Designing a minibinder against Rickettsia prowazekii RP573

The binder covers a patch of beta strands and adjoining loops on RP573, an uncharacterized protein from Rickettsia prowazekii. The strands offer methionines, histidines and a tyrosine among polar neighbours, while the loops mix aliphatic side chains with glycines and charged residues.

The target sequence, which may be a single domain of the protein, is: MLKTVLVSFINLICALSYADQTTQNPNLTSVASNVDVASNQSDDLLPAEAAVHFVQPWARPTINVQGKVSNSAMYFTLINTRNKSYQLVNISSDKIGGIEIHQTINDQGVNKMVKVDYPFLISGNINVDFKPGSRHIMLYDPKVDLNAGDEFQITFFFDDNTQKIVNVKVANDNPYNKIGN

The starting design is a minibinder of 94 residues: MKIEHSLTLGVSFLEEFEERLKDYEIEKKKPGYLKLSNEKTGEVFNFEFEIKKYKYGDGYEVTVKLNDKKQLDKLYEVFEDKGFDVQYSFKPIN

Here is the predicted structure of the unmutated complex.
């Protein structure tokens, strides 16, 4: 079903106009120019919350062992469809004690999972997976059990003072992959 | 050139490892070595392991080494199916 829909511009292009000054002098003639300059820069002014997308977000369930609740992890596809970069400066949830971005780096042939510090740069025109075995959002110290079939909210904060609230499905495996088994 | 194959798992507390693997018998052969077995399926894994506490966070990193690549791949699937945050690591050895 998913087509490659890189939404380039909607038809926002207006005629490019140019205003020219004319003189109104008693010296015979004057030409007024009413040439307006239309801007097609509205896409570059979009706030992060309108341009950054967290597609198909899900998280693993927790387990509870004698009152200890395990950490969990969250996955999604991160998309920025604009040619402007955005910076992620914080992530929070009222259900989670601590939230970190983790990624795999290769250090002299050894893959290591490392914490990524804020700000996290979301480059223009990216499409990047946060999936098991690669980048993910680590969810430390959940304040409640997260059970398959639950949903909870997580908020992403950007350096332009906007935010995006994401509803996360809790599931044993990727709930957006409808494969029989 | 030789390649060292390993898996890395994140666990929040040590009992998580045992609970997620409760369908398996876990035998500590000697320090740093585990046998994981399931009589019903006939699965048997013998692997080297190391546990480190995370420096700046809660929880533990468990590194698992097993030289047989096919067995390591099966073990990866076991850990993934049991809900561990698991990843591969490959390191060349001179």
């Amino acid at each position: 079903m998913l087509k490659t829909v890189l939404v380039s511009f909607i038809n926002l292009i207006c005629a490019l106009s140019y205003a020219d000054q004319t003189t109104q002098n008693p010296n015979l003639t004057s030409v007024a120019s009413n040439v307006d300059v239309a801007s097609n820069q509205s896409d570059d002014l979009l706030p992060a919350e309108a341009a950054v997308h967290f597609v198909q977000p899900w998280a693993r369930p927790t387990i509870n062992v004698q009152g200890k609740v395990s950490n969990s992890a969250m996955y999604f596809t991160l998309i920025n469809t604009r040619n402007k970069s955005y910076q992620l400066v914080n992530i929070s949830s009222d259900k989670i004690g601590g939230i970190e971005i983790h990624q795999t780096i290769n250090d002299q042939g050894v893959n290591k999972m490392v914490k990524v510090d804020y700000p996290f740069l979301i480059s223009g025109n990216i499409n990047v997976d946060f999936k098991p075995g690669s980048r993910h959002i680590m969810l430390y110290d959940p304040k409640v059990d997260l059970n398959a079939g639950d949903e909870f909210q997580i908020t992403f904060f950007f350096d332009d003072n906007t935010q995006k609230i994401v509803n996360v499905k809790v599931a044993n495996d990727n709930p957006y992959n409808k494969i029989g088994n | 050139m030789k390649i060292e194959h390993s898996l890395t798992l994140g666990v929040s507390f040590l009992e998580e490892f045992e609970e997620r693997l409760k369908d398996y018998e876990i035998e500590k052969k000697k320090p740093g070595y585990l046998k994981l077995s399931n009589e019903k399926t006939g699965e048997v894994f013998n692997f080297e392991f190391e546990i480190k506490k995370y420096k700046y966070g809660d929880g533990y990193e468990v590194t698992v080494k097993l030289n047989d690549k096919k067995q390591l791949d099966k073990l990866y699937e076991v850990f993934e199916d049991k809900g561990f945050d698991v990843q591969y690591s490959f390191k060349p050895i001179n």

Every structure and effect on binding here is a computer model's prediction, presumably sensible but never measured. Each variant is made from the working design, the best one so far, and compared with it. Changes always refer to binder residues.

The first variant makes the change D85P in a binder loop. The aspartate has no contacts to describe, because the model cannot place the starting design on the target with confidence. The variant ranks better and becomes the working design. The proline rests against target M138. A plausible reading is that a nonpolar ring suits this methionine better than a charged carboxylate does, and proline's restricted backbone may also steady the loop.

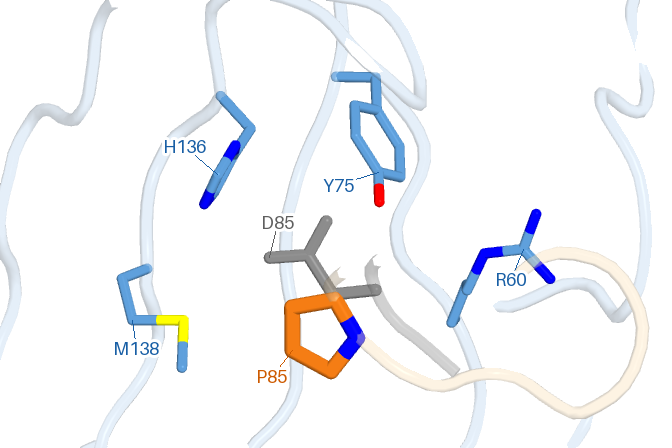
D85P with target R60, Y75, H136 and M138, showing the old side chain in gray, the new one in orange and target residues in blue. In every panel, a dashed line is a polar contact in that particular model; only those that persist from model to model count as bonds in the text.

N46L replaces an asparagine in the binder's fourth strand that has no consistent contact with the target. The result ranks slightly better, so the leucine is carried forward. It makes no consistent contact either, and the interface therefore does not explain the gain. Leucine generally suits a strand better than asparagine, which might help the binder's own fold.

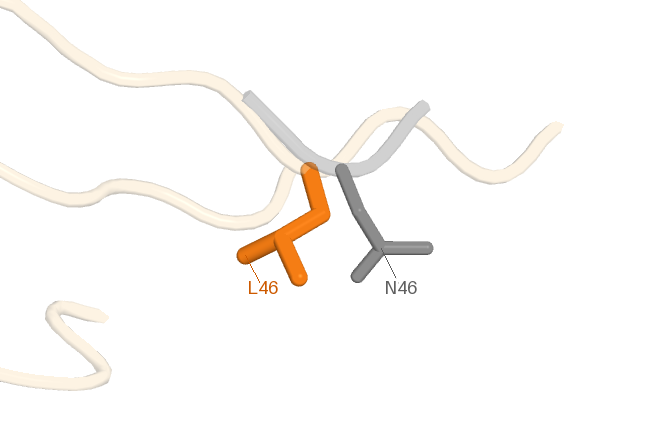
N46L, with no target residue near enough to draw.

In the sixth strand, S89G removes a serine side chain that only brushes target N111 and K112. By the model, this variant is less likely to bind, and it is set aside. The glycine grazes target N111, and the binder shifts, losing the salt bridge from its E15 to target K68 and picking up contacts near the target's N terminus. Glycine's flexibility may loosen the strand, which could matter even where the side chain touches little.

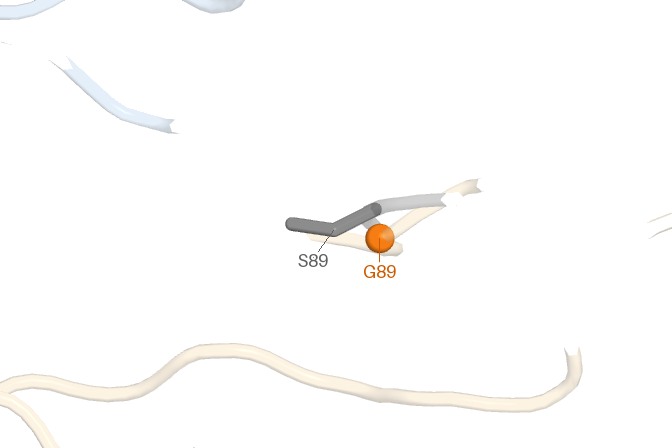
S89G, with the old binder laid onto the new pose and no target residue near enough to draw.

Q71L and E80I come together in the second helix. Binder Q71 has no regular target partner, while E80 forms a salt bridge and a backbone hydrogen bond with target R60 and lies against target P132. The pair is predicted to be tolerated, ranking about level, and the working design stays as it is. Binder L71 remains out of steady contact. I80 gives up the salt bridge, keeps the backbone bond and packs against target P132 and G133. Added packing may offset the lost charge pair, though the two changes cannot be judged separately.

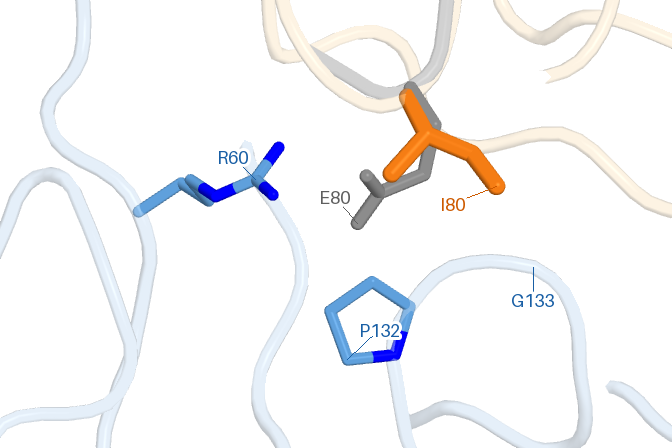
E80I with target R60, P132 and G133, the old binder laid onto the new pose.

F13V alters a binder loop whose phenylalanine nestles among target V65, K68, V69 and S70. The variant ranks far worse and is dropped. The model can no longer settle on where the binder sits. Valine is also hydrophobic, so the likely problem is size and shape: a short, branched side chain cannot cover this target loop as a broad ring does.

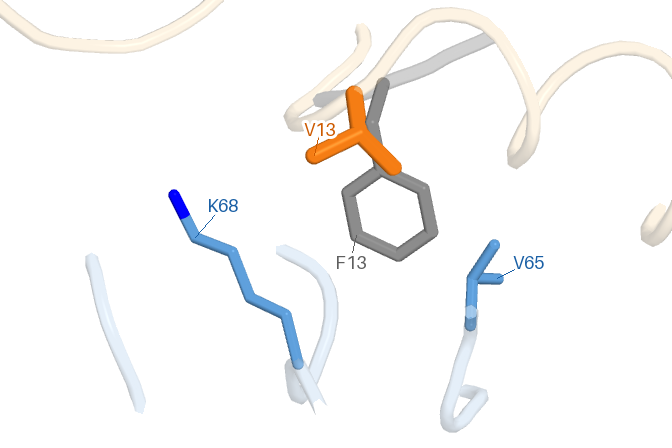
F13V with target V65 and K68, the old binder laid onto the new pose.

The next variant combines F13R, at the same phenylalanine, with Y76F, at a second-helix tyrosine that leans on target G133. Together they are predicted to be severely damaging, and neither is kept. No reliable placement emerges. Arginine is large, but its charge may be a poor match for the target's valines. The loss of the tyrosine's hydroxyl could also contribute.

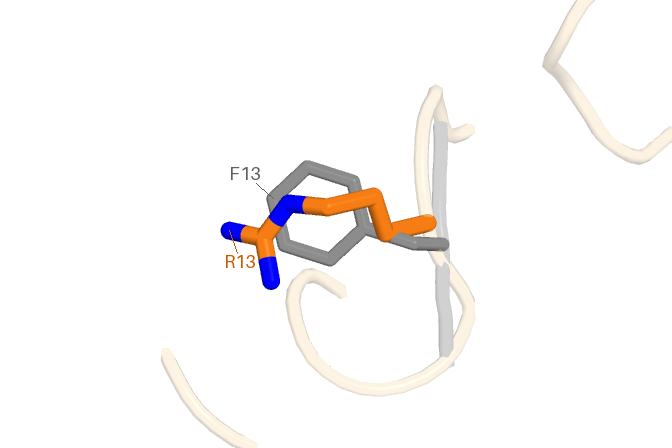
F13R, with the old binder laid onto the new pose and no target residue near enough to draw.

Q87N shortens a sixth-strand glutamine that touches target M113 and G133 and hydrogen bonds to target H136. The ranking hardly moves, so glutamine stays. Asparagine keeps the packing and bonds instead to the backbone of target G133 and S134, while the binder shifts and its Y56 meets target A15, L16 and Y18. The shorter amide seems able to find substitute partners here.

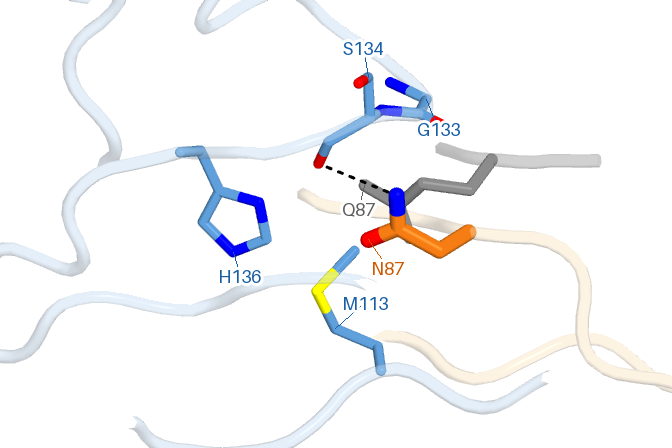
Q87N with target M113, G133, S134 and H136.

Further along that strand come F90L and K91L. Binder F90 packs against target N111 and pairs with it backbone to backbone, and binder K91 lies on target V110. This variant ranks worse and is discarded. L90 only skims target G109, V110 and N111, without the backbone bond, and L91 has no lasting contact. Binder P92 also loses its packing on target G109. The end of the strand appears to lift away, though either change could be responsible.

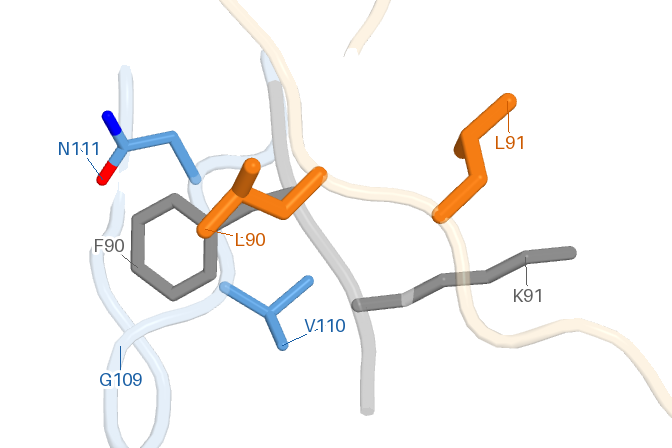
F90L and K91L with target G109, V110 and N111.

K28E reverses a charge in the second strand, where the lysine has no stable contact with the target. The model finds binding less likely, and the lysine is retained. The glutamate lightly touches target V5, S8, F9 and L12, and binder L14 and E18 gain contacts in the same N-terminal stretch. That mostly hydrophobic segment offers little to a carboxylate, but such faint contacts do not clearly explain the loss.

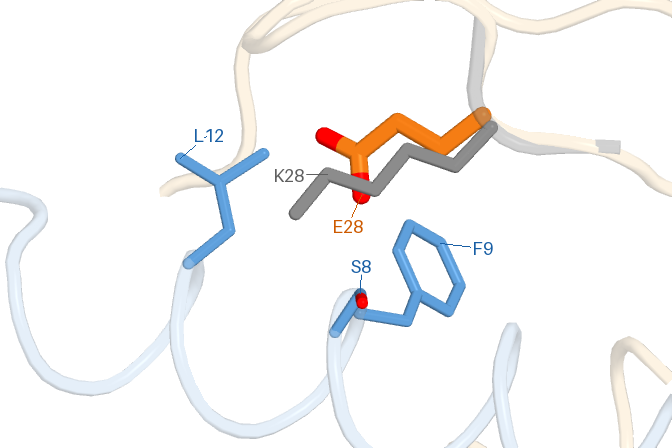
K28E with target S8, F9 and L12, the old binder laid onto the new pose.

F13E is paired with E80I. The first replaces the ring lying among target V65, K68, V69 and S70, and the second replaces the glutamate bridging to target R60. The pair ranks far worse and is rejected. The binder has no dependable position, so new contacts cannot be read. Since E80I is tolerated alongside Q71L, suspicion falls on F13E: a carboxylate probably cannot replace the ring's packing, even with target K68 nearby.

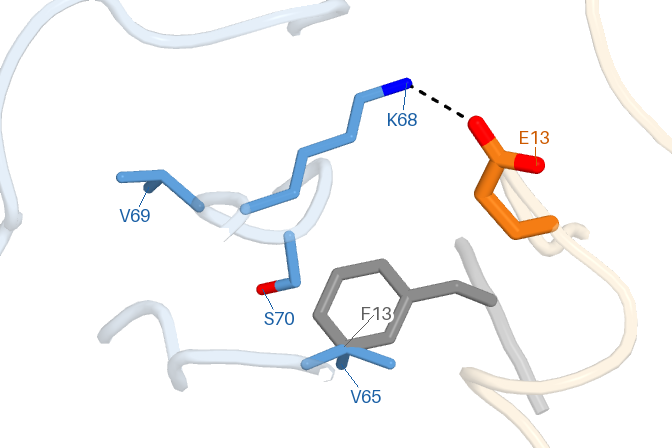
F13E with target V65, K68, V69 and S70.

Y56P changes a loop tyrosine that makes glancing contact with target E100, K115 and Y140. It is predicted to be tolerated, with no real gain, and is not adopted. The proline just reaches target Y18 in a shifted pose. Binder I26 now pairs with the backbone of target S8, while contacts with target N71 and Y140 are lost. These gains and losses may roughly cancel.

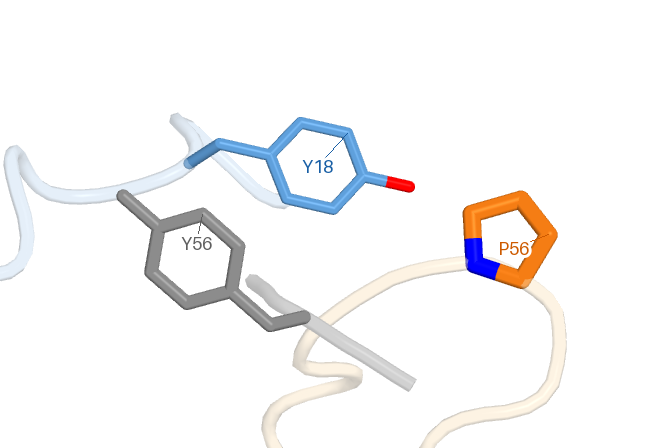
Y56P with target Y18, the old binder laid onto the new pose.

D58N is paired with E80I. Binder D58, in a loop, makes a backbone hydrogen bond to target N71 and sits near the similarly charged target D141. Binder E80 engages target R60 and P132. This combination is predicted to be strongly advantageous, and both changes enter the working design.

N58 keeps the bond to target N71 and now packs against and hydrogen bonds to target D141. I80 keeps its backbone bond to target R60 and covers target P132 and G133. As the pose shifts, binder T8 and E61 reach target M113 and binder Y76 bonds to the backbone of target G133, while binder Q87 loses its bond to target H136. A likely reason for the gain is that a neutral amide of similar size turns charge repulsion into a hydrogen bond. The level result for E80I with Q71L fits that idea, but D58N is not tested alone, so the credit belongs to the pair.

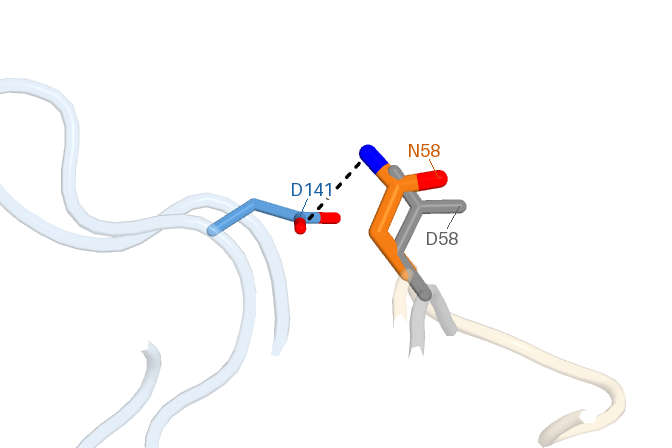
D58N with target D141.

F13T puts threonine in place of the phenylalanine, which still lies against target V65, K68, V69 and S70. By the model, binding becomes far less likely, and the change is not kept. Once again the binder cannot be placed confidently. Threonine resembles valine in shape and is more polar, so this supports the inference that the site needs a large nonpolar surface.

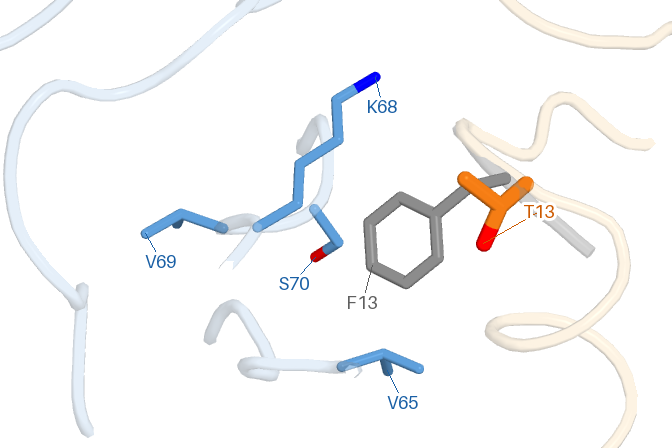
F13T with target V65, K68, V69 and S70.

Y54K replaces a loop tyrosine that rests on target M138 and Y140. It ranks far worse, leaving the working design unchanged. Lysine touches target Y140 and even hydrogen bonds to it, but the methionine contact disappears. So do the bond from binder N58 to target N71 and the packing of binder T8 on target M113. A flexible charged chain is probably a poor substitute for a ring spanning methionine and tyrosine, despite the new hydrogen bond.

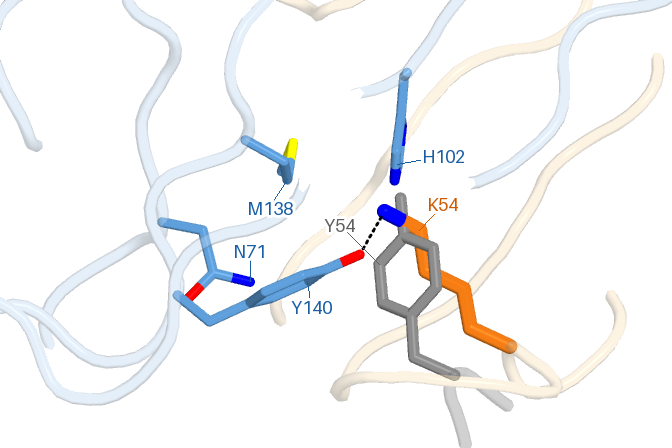
Y54K with target N71, H102, M138 and Y140.

R20D and P92V alter separate parts of the interface. Binder R20, in the first helix, packs against target I63 and hydrogen bonds to target S70, while P92, in the sixth strand, sits on target G109 and V110. The pair is predicted to be highly damaging and is abandoned. No trustworthy pose remains. Aspartate lacks arginine's reach and valine lacks proline's backbone constraint, so either or both may be at fault.

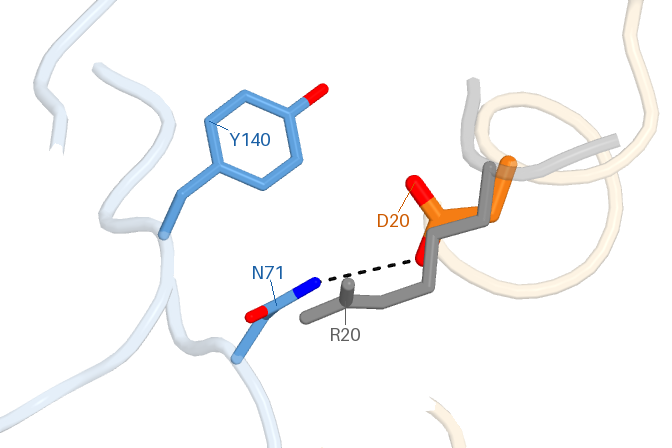
R20D with target N71 and Y140, the old binder laid onto the new pose.

Q87E swaps an amide for a carboxylate. In the current working design, this glutamine touches target Q103, M113, S134 and H136 and hydrogen bonds to the backbone and side chain of target T104. The variant ranks worse and is not carried forward. Glutamate keeps the bonds to T104 and adds one to the backbone of target R135, but binder Y54 leaves target M138 and Y140, and binder E61 leaves target M113. Partly burying a charge may be costly and may disturb the packing elsewhere.

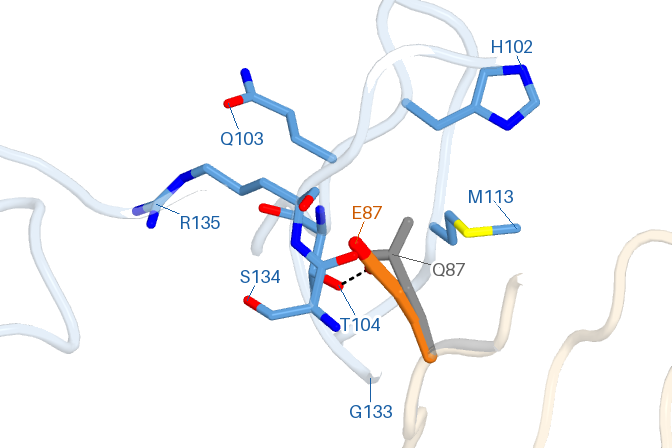
Q87E with target H102, Q103, T104, M113, G133, S134 and R135.

F90L now appears alone, at the phenylalanine that packs against target N111 and pairs with its backbone. The model rates it far less likely to bind, so phenylalanine stays. Leucine again only skims target G109, V110 and N111, and the backbone pairing is gone. The binder shifts, and its T8 and E61 come off target M113. With K91 unchanged, this suggests that the ring itself helps hold the strand in position for backbone bonding.

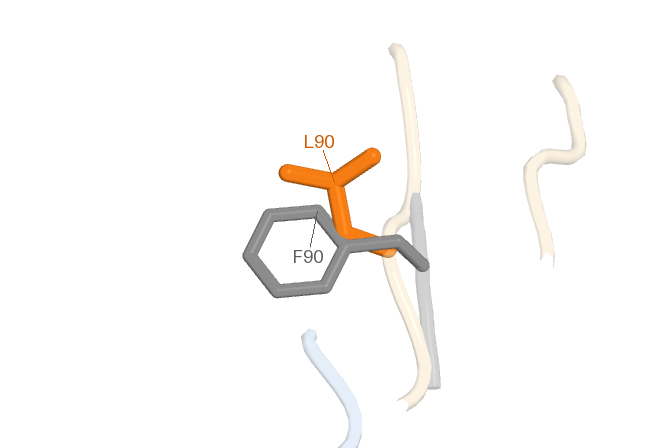
F90L, with the old binder laid onto the new pose and no target residue near enough to draw.

Y76E and Q87G replace the tyrosine bonded to the backbone of target G133 and the glutamine bonded to target T104. The variant ranks about the same, and the working design stands. Binder E76 merely grazes target G133, and G87 grazes target M113 and G133, while binder L14 gains contacts with target L6, F9 and I10. The contacts do not readily explain this tolerance. The lost hydrogen bonds may be worth little, or the new packing may compensate.

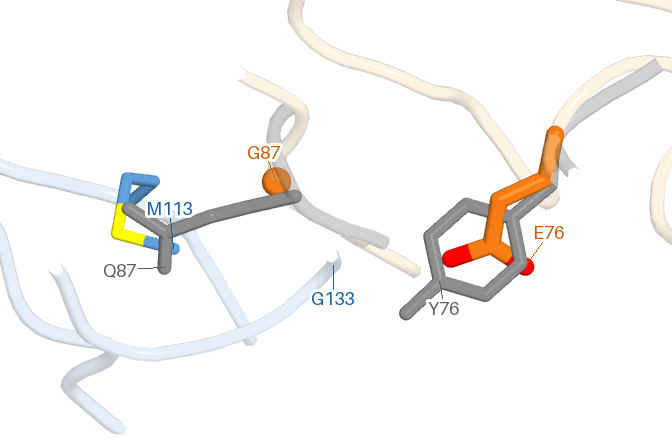
Q87G and Y76E with target M113 and G133, the old binder laid onto the new pose.

The best design overall carries N46L, D58N, E80I and D85P. It ranks far better than the start, and the model is moderately confident in its interface.

Its sequence is: MKIEHSLTLGVSFLEEFEERLKDYEIEKKKPGYLKLSNEKTGEVFLFEFEIKKYKYGNGYEVTVKLNDKKQLDKLYEVFIDKGFPVQYSFKPIN

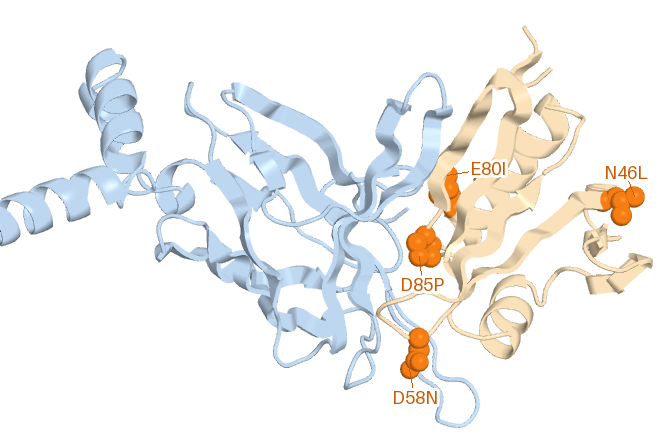
The whole final complex, with the target in pale blue, the binder in pale orange and side chains that differ from the start as orange spheres.

The predictions favor a binder with three aromatic anchors: F13 against the target loop from V65 to S70, Y54 across target M138 and Y140, and F90 where the binder's strand pairs with target N111. They also favor proline at binder position 85 beside target M138 and, taken together, a neutral amide at 58 facing target D141 and isoleucine at 80 over target P132 and G133. Leucine at 46 helps slightly, away from the interface. Binder R20 and P92 are best retained, although they are tested only as a pair, while positions 56, 76 and 87 allow some latitude.

The predictions argue against small or charged replacements for the anchors, and even against leucine at binder position 90. They also disfavor glycine at 89, glutamate at 28 or 87, and probably a negative charge beside target D141. New contacts with the target's hydrophobic N-terminal stretch never accompany a better ranking, so the favored approach is to preserve the aromatic packing and backbone pairing on the main patch.